The starting design was a 113-residue nanobody (VHH), modeled with its CDR2 and CDR3 loops and part of its framework against the 14 kDa subunit of Daphnia replication protein A. Binding outcomes here, like the structures, were computed rather than measured.

Target sequence: MQYPVKSSIRVIGTMLLAREYDNKDVCIMGYPQEVASNGRQFLLKTTDQKNIQVVLSQPIGEHLDGMVQVRGKFDGQRIQAESYNLLLPELTGDFDDNTYNEAVKFLSK

Starting design: DVQLVESGGGLVQPGGSLRLSCAASESIAGIKSVAWYRQGPGEQRELVAVIFPGGLTLYADSVKGRFTISRDNAKNMVYLLMSNLRPEDTAVYYCNRISSGPWGQGTQVTVSS

Predicted starting complex, target first:
Amino acid sequence: MQYPVKSSIRVIGTMLLAREYDNKDVCIMGYPQEVASNGRQFLLKTTDQKNIQVVLSQPIGEHLDGMVQVRGKFDGQRIQAESYNLLLPELTGDFDDNTYNEAVKFLSK
Amino acid sequence: DVQLVESGGGLVQPGGSLRLSCAASESIAGIKSVAWYRQGPGEQRELVAVIFPGGLTLYADSVKGRFTISRDNAKNMVYLLMSNLRPEDTAVYYCNRISSGPWGQGTQVTVSS
Repeated sequence: MQYPVKSSIRVIGTMLLAREYDNKDVCIMGYPQEVASNGRQFLLKTTDQKNIQVVLSQPIGEHLDGMVQVRGKFDGQRIQAESYNLLLPELTGDFDDNTYNEAVKFLSK
Repeated sequence: DVQLVESGGGLVQPGGSLRLSCAASESIAGIKSVAWYRQGPGEQRELVAVIFPGGLTLYADSVKGRFTISRDNAKNMVYLLMSNLRPEDTAVYYCNRISSGPWGQGTQVTVSS
């Protein structure tokens, strides 16, 4: 039995672009765009509207409609994803990206 | 204009537990996210936990694993369950919407032997 892996660091796009999380395990939320035809990559429009490429080890088995949470290692350019969770619109109906971004920034201090 | 009122604070020994309550003056169905903040003596107010619609929760590292935020829309309540309390958790606790004022009176939590 494996013990739980230490949780990833929650970030927003601006934090990744500041290059302080290179080679760190991160957790980031956003909206998938431009899903590759083989399903192994997509562009994530983050909650603070940055574009971060996500690379998957296995093809996506579902249509990504809505917000996702991605966990993986940020290699300085892309997230090498270990997992993702699709947050369906009915579960996130009134989600406020700006409020989320402020919370993440607040907690990172 | 919905007011949030904190209660449930008190004196507790280290290692103890306490549940704070945040009561809304109106239905919280229209309140998207609710957060708990705290402010210790001479310190700046810090975010402790937040709950978003759909159940996403975020916690400050200092309380992760010890505190649990939850909401009960039917009762118009948000709770902060605090476990394994430490003296450094001593503070006035406030619930509020993120980036919103004004602040309520808060509820004092004192952790002392």

Numbering ran sequentially along each chain, with no antibody scheme. In CDR2, Phe52 lay against target Phe95, Thr99 and Tyr100, and Pro53 against target Asp94. Leu56 met target Met29, Phe95 and Tyr100, while Leu58 met target Arg10, Tyr100 and Leu107. Framework Leu47 and CDR3 Ile98 rested on the target helix running from Thr99 to Leu107. All mutations were in the binder, and each mutant was compared with the parent sequence, the best design at that point.

The first mutant combined P53E, G54L, L56D and I98G. Besides the contacts of Pro53, Leu56 and Ile98, this involved Gly54, which grazed target Leu91. As modeled, the set appeared to impair binding severely, and no reliable pose emerged. Placing a charge in a hydrophobic patch and removing the side chain at 98 were plausible, but inseparable, causes.

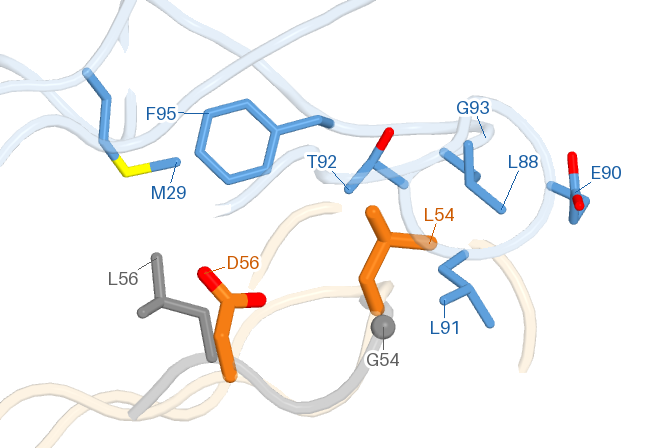
L56D and G54L overlaid on the parent pose near target Met29, Leu91 and Phe95, with old side chains gray, new ones orange and target residues blue. Throughout, dashed lines are the polar contacts of just the one model drawn; the description keeps to bonds found in a majority of the models.

The next mutant carried P53T, L56I, I98F and S99Q. Ile98 had touched target Thr99 and Ala103, and Ser99 had brushed target Glu102. With these mutations, predicted binding was better. Ile56 added target Leu87 and Phe98 added target Glu102, while Thr53 and Gln99 made only light contact. Leu58 gained target Ala103 and Val104, although Leu47 lost Ala103. Fuller nonpolar coverage may have explained the gain. All four mutations entered the parent sequence.

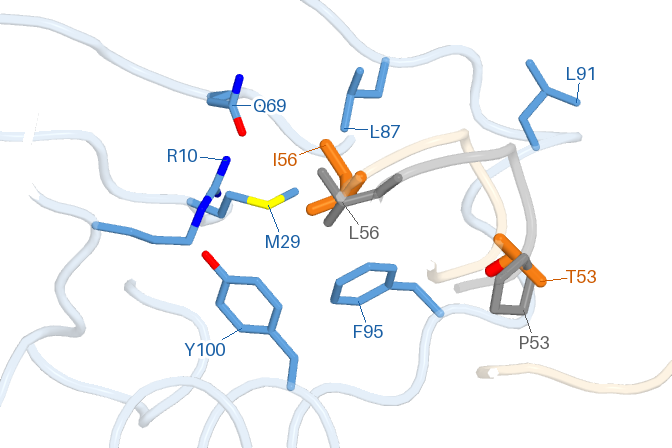
L56I and P53T beside target Met29, Leu87, Leu91, Phe95 and Tyr100.

F52T and F98S replaced Phe52, which faced target Phe95, Thr99 and Tyr100, and Phe98, which faced target Thr99, Glu102 and Ala103. The predicted change in binding was a large decrease. The mutant could not be placed with confidence, probably because small polar side chains could not cover what the two rings had.

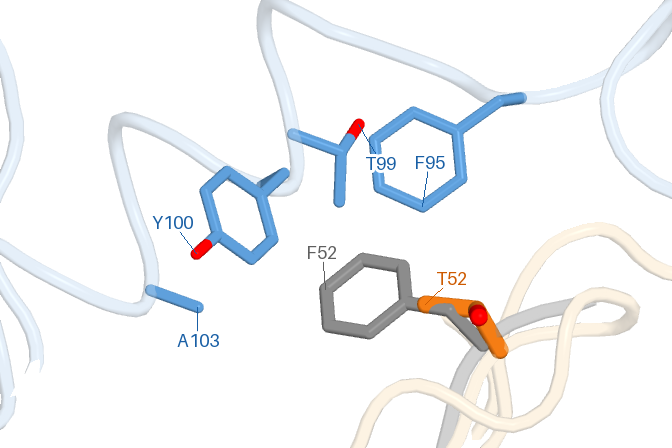
F52T overlaid on the parent pose near target Phe95, Thr99, Tyr100 and Ala103.

G55D, in CDR2, and G101T, in CDR3, altered glycines that had no consistent contact with the target. This mutant was predicted to bind better. Neither new residue engaged the target, so contacts did not explain the result, although replacing glycines can stiffen loops. Both mutations were kept.

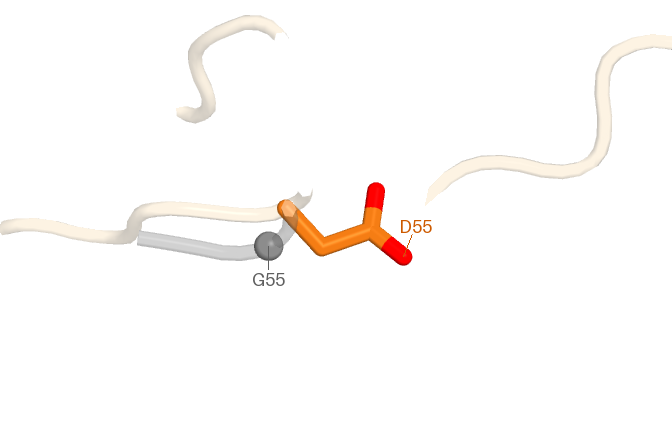
G55D, with no target residue close enough to be drawn.

I56L and F98I restored two starting residues. In this parent, Ile56 touched target Met29, Leu87 and Phe95, and Phe98 touched target Thr99, Glu102 and Ala103. When the pair was introduced, predicted affinity fell. Leu56 traded target Leu87 for Tyr100, and Ile98 held only target Thr99. Leu58 lost target Ala103 and Val104, while Leu47 regained Ala103. This reversal suggested that Ile56 and Phe98, singly or together, helped seat the binder along the helix.

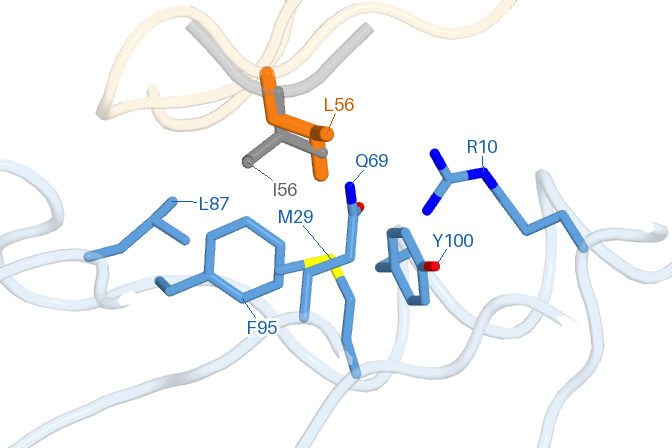
I56L among target Met29, Leu87, Phe95 and Tyr100.

K32W, I56V, L58F and F98Y were then combined. CDR1 Lys32 had rested on target Asp96, Leu58 had spanned target Arg10, Tyr100, Ala103, Val104 and Leu107, and Ile56 and Phe98 sat as before. In the model, the combination appeared to weaken binding greatly. No dependable pose was found. Losing a positive charge beside an acidic loop may have contributed, but no mutation could be singled out.

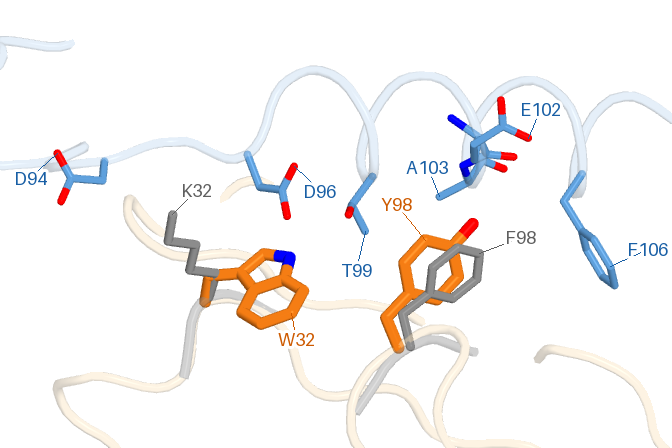
K32W and F98Y overlaid on the parent pose near target Asp94, Asp96, Glu102 and Phe106.

T57P and L58H changed Thr57, which lightly touched target Arg10, and its broadly engaged neighbor Leu58. With both made, binding was expected to be far poorer. The binder's position became uncertain. Proline may have distorted the backbone, or polar histidine may have suited the nonpolar helix face badly.

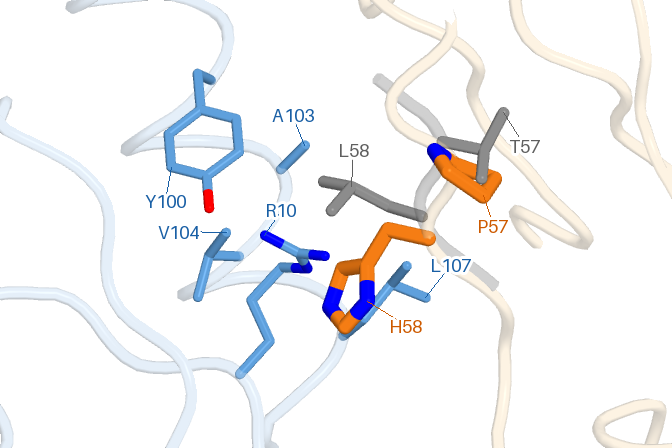
L58H and T57P near target Arg10, Tyr100, Val104 and Leu107.

F52K and I56F exchanged Phe52, by now against target Phe95, Thr99, Tyr100 and Ala103, and Ile56, against target Met29, Leu87 and Phe95. The computed effect on binding was a steep decrease, with no trustworthy pose. Lysine would have brought a charge into an aromatic patch, and the larger ring at 56 may have been crowded.

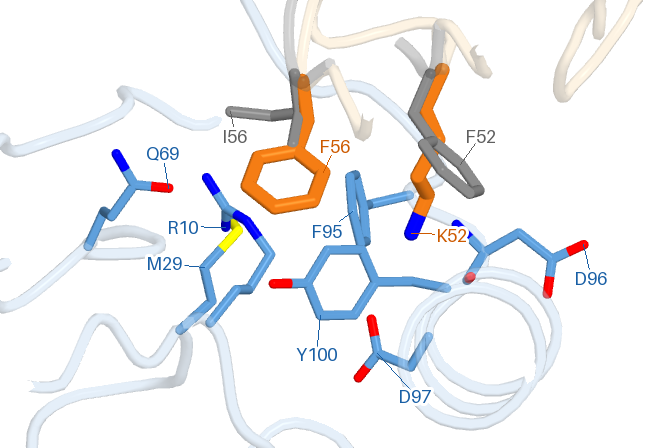
F52K and I56F overlaid on the parent pose near target Met29, Phe95 and Tyr100.

F52K was next paired with Y59W, at a tyrosine that only skimmed target Leu107. This mutant was predicted to bind far worse, and it too lacked a settled pose. As the mutation common to both mutants, F52K was the likeliest cause, though it was never tested alone.

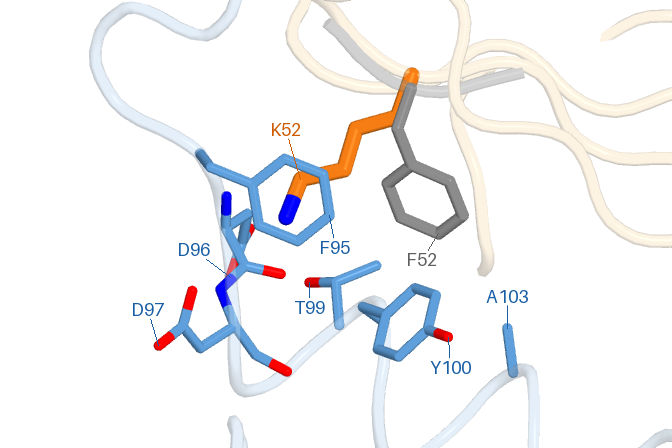
F52K overlaid on the parent pose near target Phe95, Asp96, Thr99 and Tyr100.

S33N and T57A modified Ser33, in CDR1, and Thr57, which made glancing contact with target Thr99 and Arg10, respectively. On their introduction, predicted affinity rose. Both contacts stayed light, but Thr53 now pressed against target Thr92 and Phe98 reached target Phe106, so the benefit was probably indirect. Both mutations joined the parent sequence.

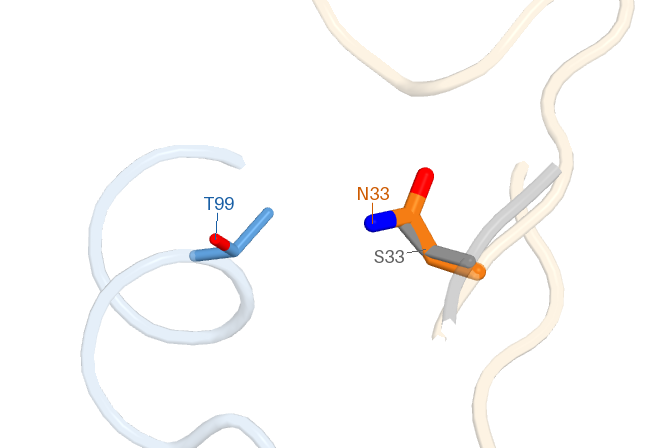
S33N beside target Thr99.

L58F and Q99N replaced Leu58, still spread over target Arg10 and the helix, and Gln99, which grazed target Phe106. The pair appeared to leave modeled binding essentially unchanged. Phe58 retained all of leucine's partners, Asn99 had no lasting contact, and Ile56 lost target Tyr100, which it had regained in this parent. The surface under position 58 seemed to accept a ring without rewarding it, and the parent sequence was retained.

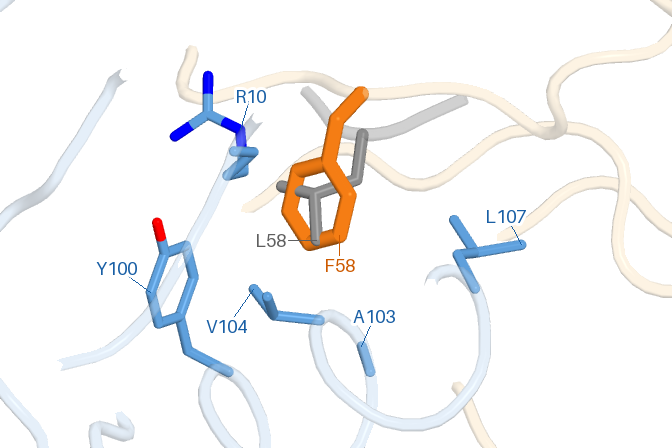
L58F against target Arg10, Tyr100, Ala103, Val104 and Leu107.

K32R and F52M altered Lys32, which now formed a salt bridge with target Asp94 and touched Asp96, and Phe52, in its patch around target Phe95 and Tyr100. With these substitutions, binding was expected to be poorer. Arg32 hydrogen-bonded to the backbone of target Asp94 but lacked the salt bridge. Met52 exchanged target Ala103 for Asp96, and Phe98 lost target Phe106. Conserving charge and hydrophobicity was apparently insufficient without the original shapes.

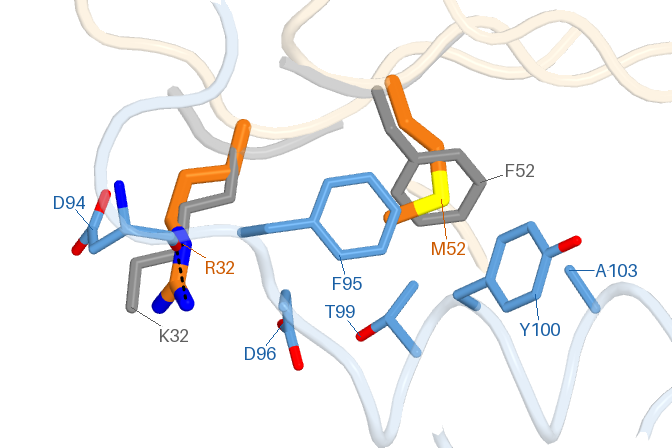
F52M and K32R near target Asp94, Phe95, Asp96 and Tyr100.

K32A and G54S replaced the salt-bridging Lys32 and Gly54, whose backbone was hydrogen-bonded to that of target Leu91. The predicted change was a large loss of binding. Ala32 only brushed target Asp96, and Ser54 lost the backbone bond. Thr53 also lost its packing and hydrogen bond with target Thr92, and Ile56 left target Tyr100. Alanine could not pair with aspartate, and a side chain at 54 may have prevented the close approach of the two backbones.

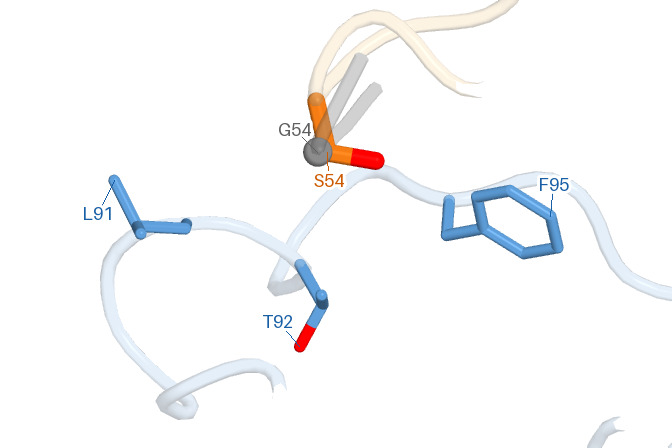
G54S beside target Leu91, Thr92 and Phe95.

F52L, T53Q, L58I and Q99M came next. Thr53 had been hydrogen-bonded to the backbone of target Thr92, while Phe52, Leu58 and Gln99 all touched the helix. The mutant was computed to bind much worse. Leu52 lost target Ala103, Ile58 lost target Ala103 and Val104, and Met99 had no stable contact. Gln53 bonded instead to the backbone of target Asp94 and Asp96, and Asn33 to target Asp96, while Gly54 lost target Leu91 and Phe98 lost target Phe106. The new hydrogen bonds apparently did not offset these losses.

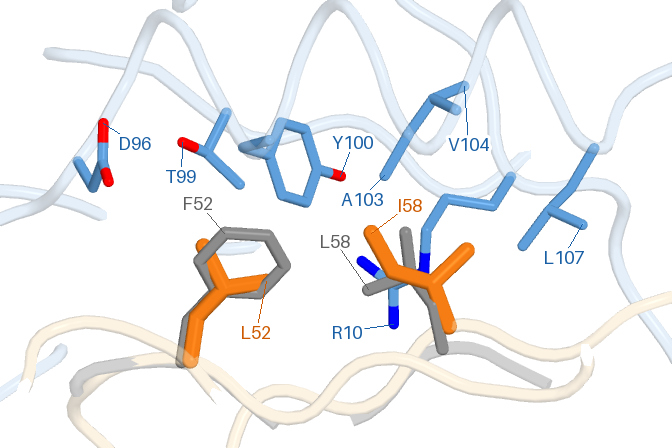
L58I and F52L near target Arg10, Tyr100, Ala103 and Val104.

V50W, F52V, T53Y and F98V changed Val50, which skimmed target Ala103, Thr53 at target Thr92, and both phenylalanines on the helix. When they were put into the binder, predicted affinity fell sharply. No credible pose remained, perhaps because bulk was added in tight places and removed where the rings had provided cover.

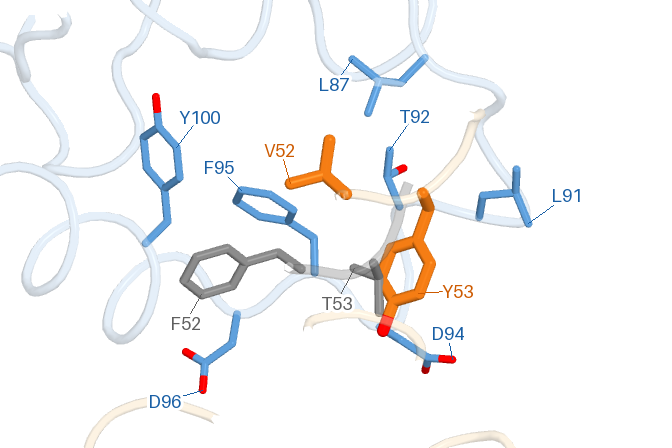
T53Y and F52V overlaid on the parent pose near target Leu91, Thr92, Phe95 and Tyr100.

V50I, F52Y, I56V and F98N altered Val50 and the same phenylalanines, along with Ile56, which touched target Met29, Leu87, Phe95 and Tyr100. The modeled combination appeared to impair binding heavily and gave no well-defined pose. Polar Asn98 was a plausible cause, but the subtler changes could not be excluded.

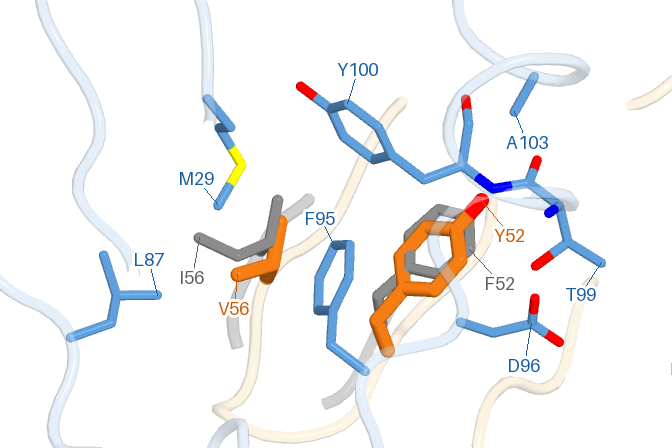
F52Y and I56V overlaid on the parent pose near target Met29, Leu87, Phe95 and Tyr100.

The best design overall was the parent sequence established by S33N and T57A, which also carried P53T, G55D, L56I, I98F, S99Q and G101T. It was predicted to bind far better than the starting design, through a confidently modeled interface.

Final design: DVQLVESGGGLVQPGGSLRLSCAASESIAGIKNVAWYRQGPGEQRELVAVIFTGDIALYADSVKGRFTISRDNAKNMVYLLMSNLRPEDTAVYYCNRFQSTPWGQGTQVTVSS

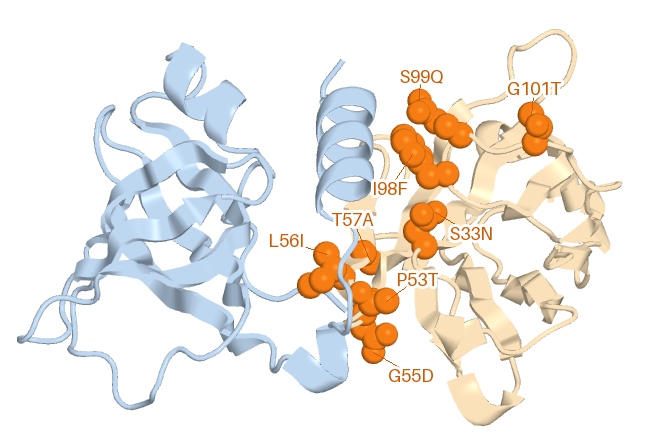
The final complex, with the target pale blue, the binder pale orange and side chains differing from the start as orange spheres.

For this target, the predictions favored broad hydrophobic coverage of the helix and adjoining strands. Phenylalanine was preferred at binder position 52, over target Phe95 and Tyr100, and at 98, along target Thr99 to Phe106. Isoleucine at 56 reached target Met29 and Leu87. Leucine at 58, or comparably phenylalanine, covered target Tyr100 to Leu107, with binder Leu47 alongside. At the polar edge, the models favored Lys32 paired with target Asp94, and Thr53 and Gly54 bonded to the backbone of target Thr92 and Leu91. They disfavored combinations that put charged or polar side chains at 52, 56, 58 or 98, shrank either phenylalanine, or replaced Lys32 or Gly54. Because mutations always came in groups, each single-position preference remained an inference.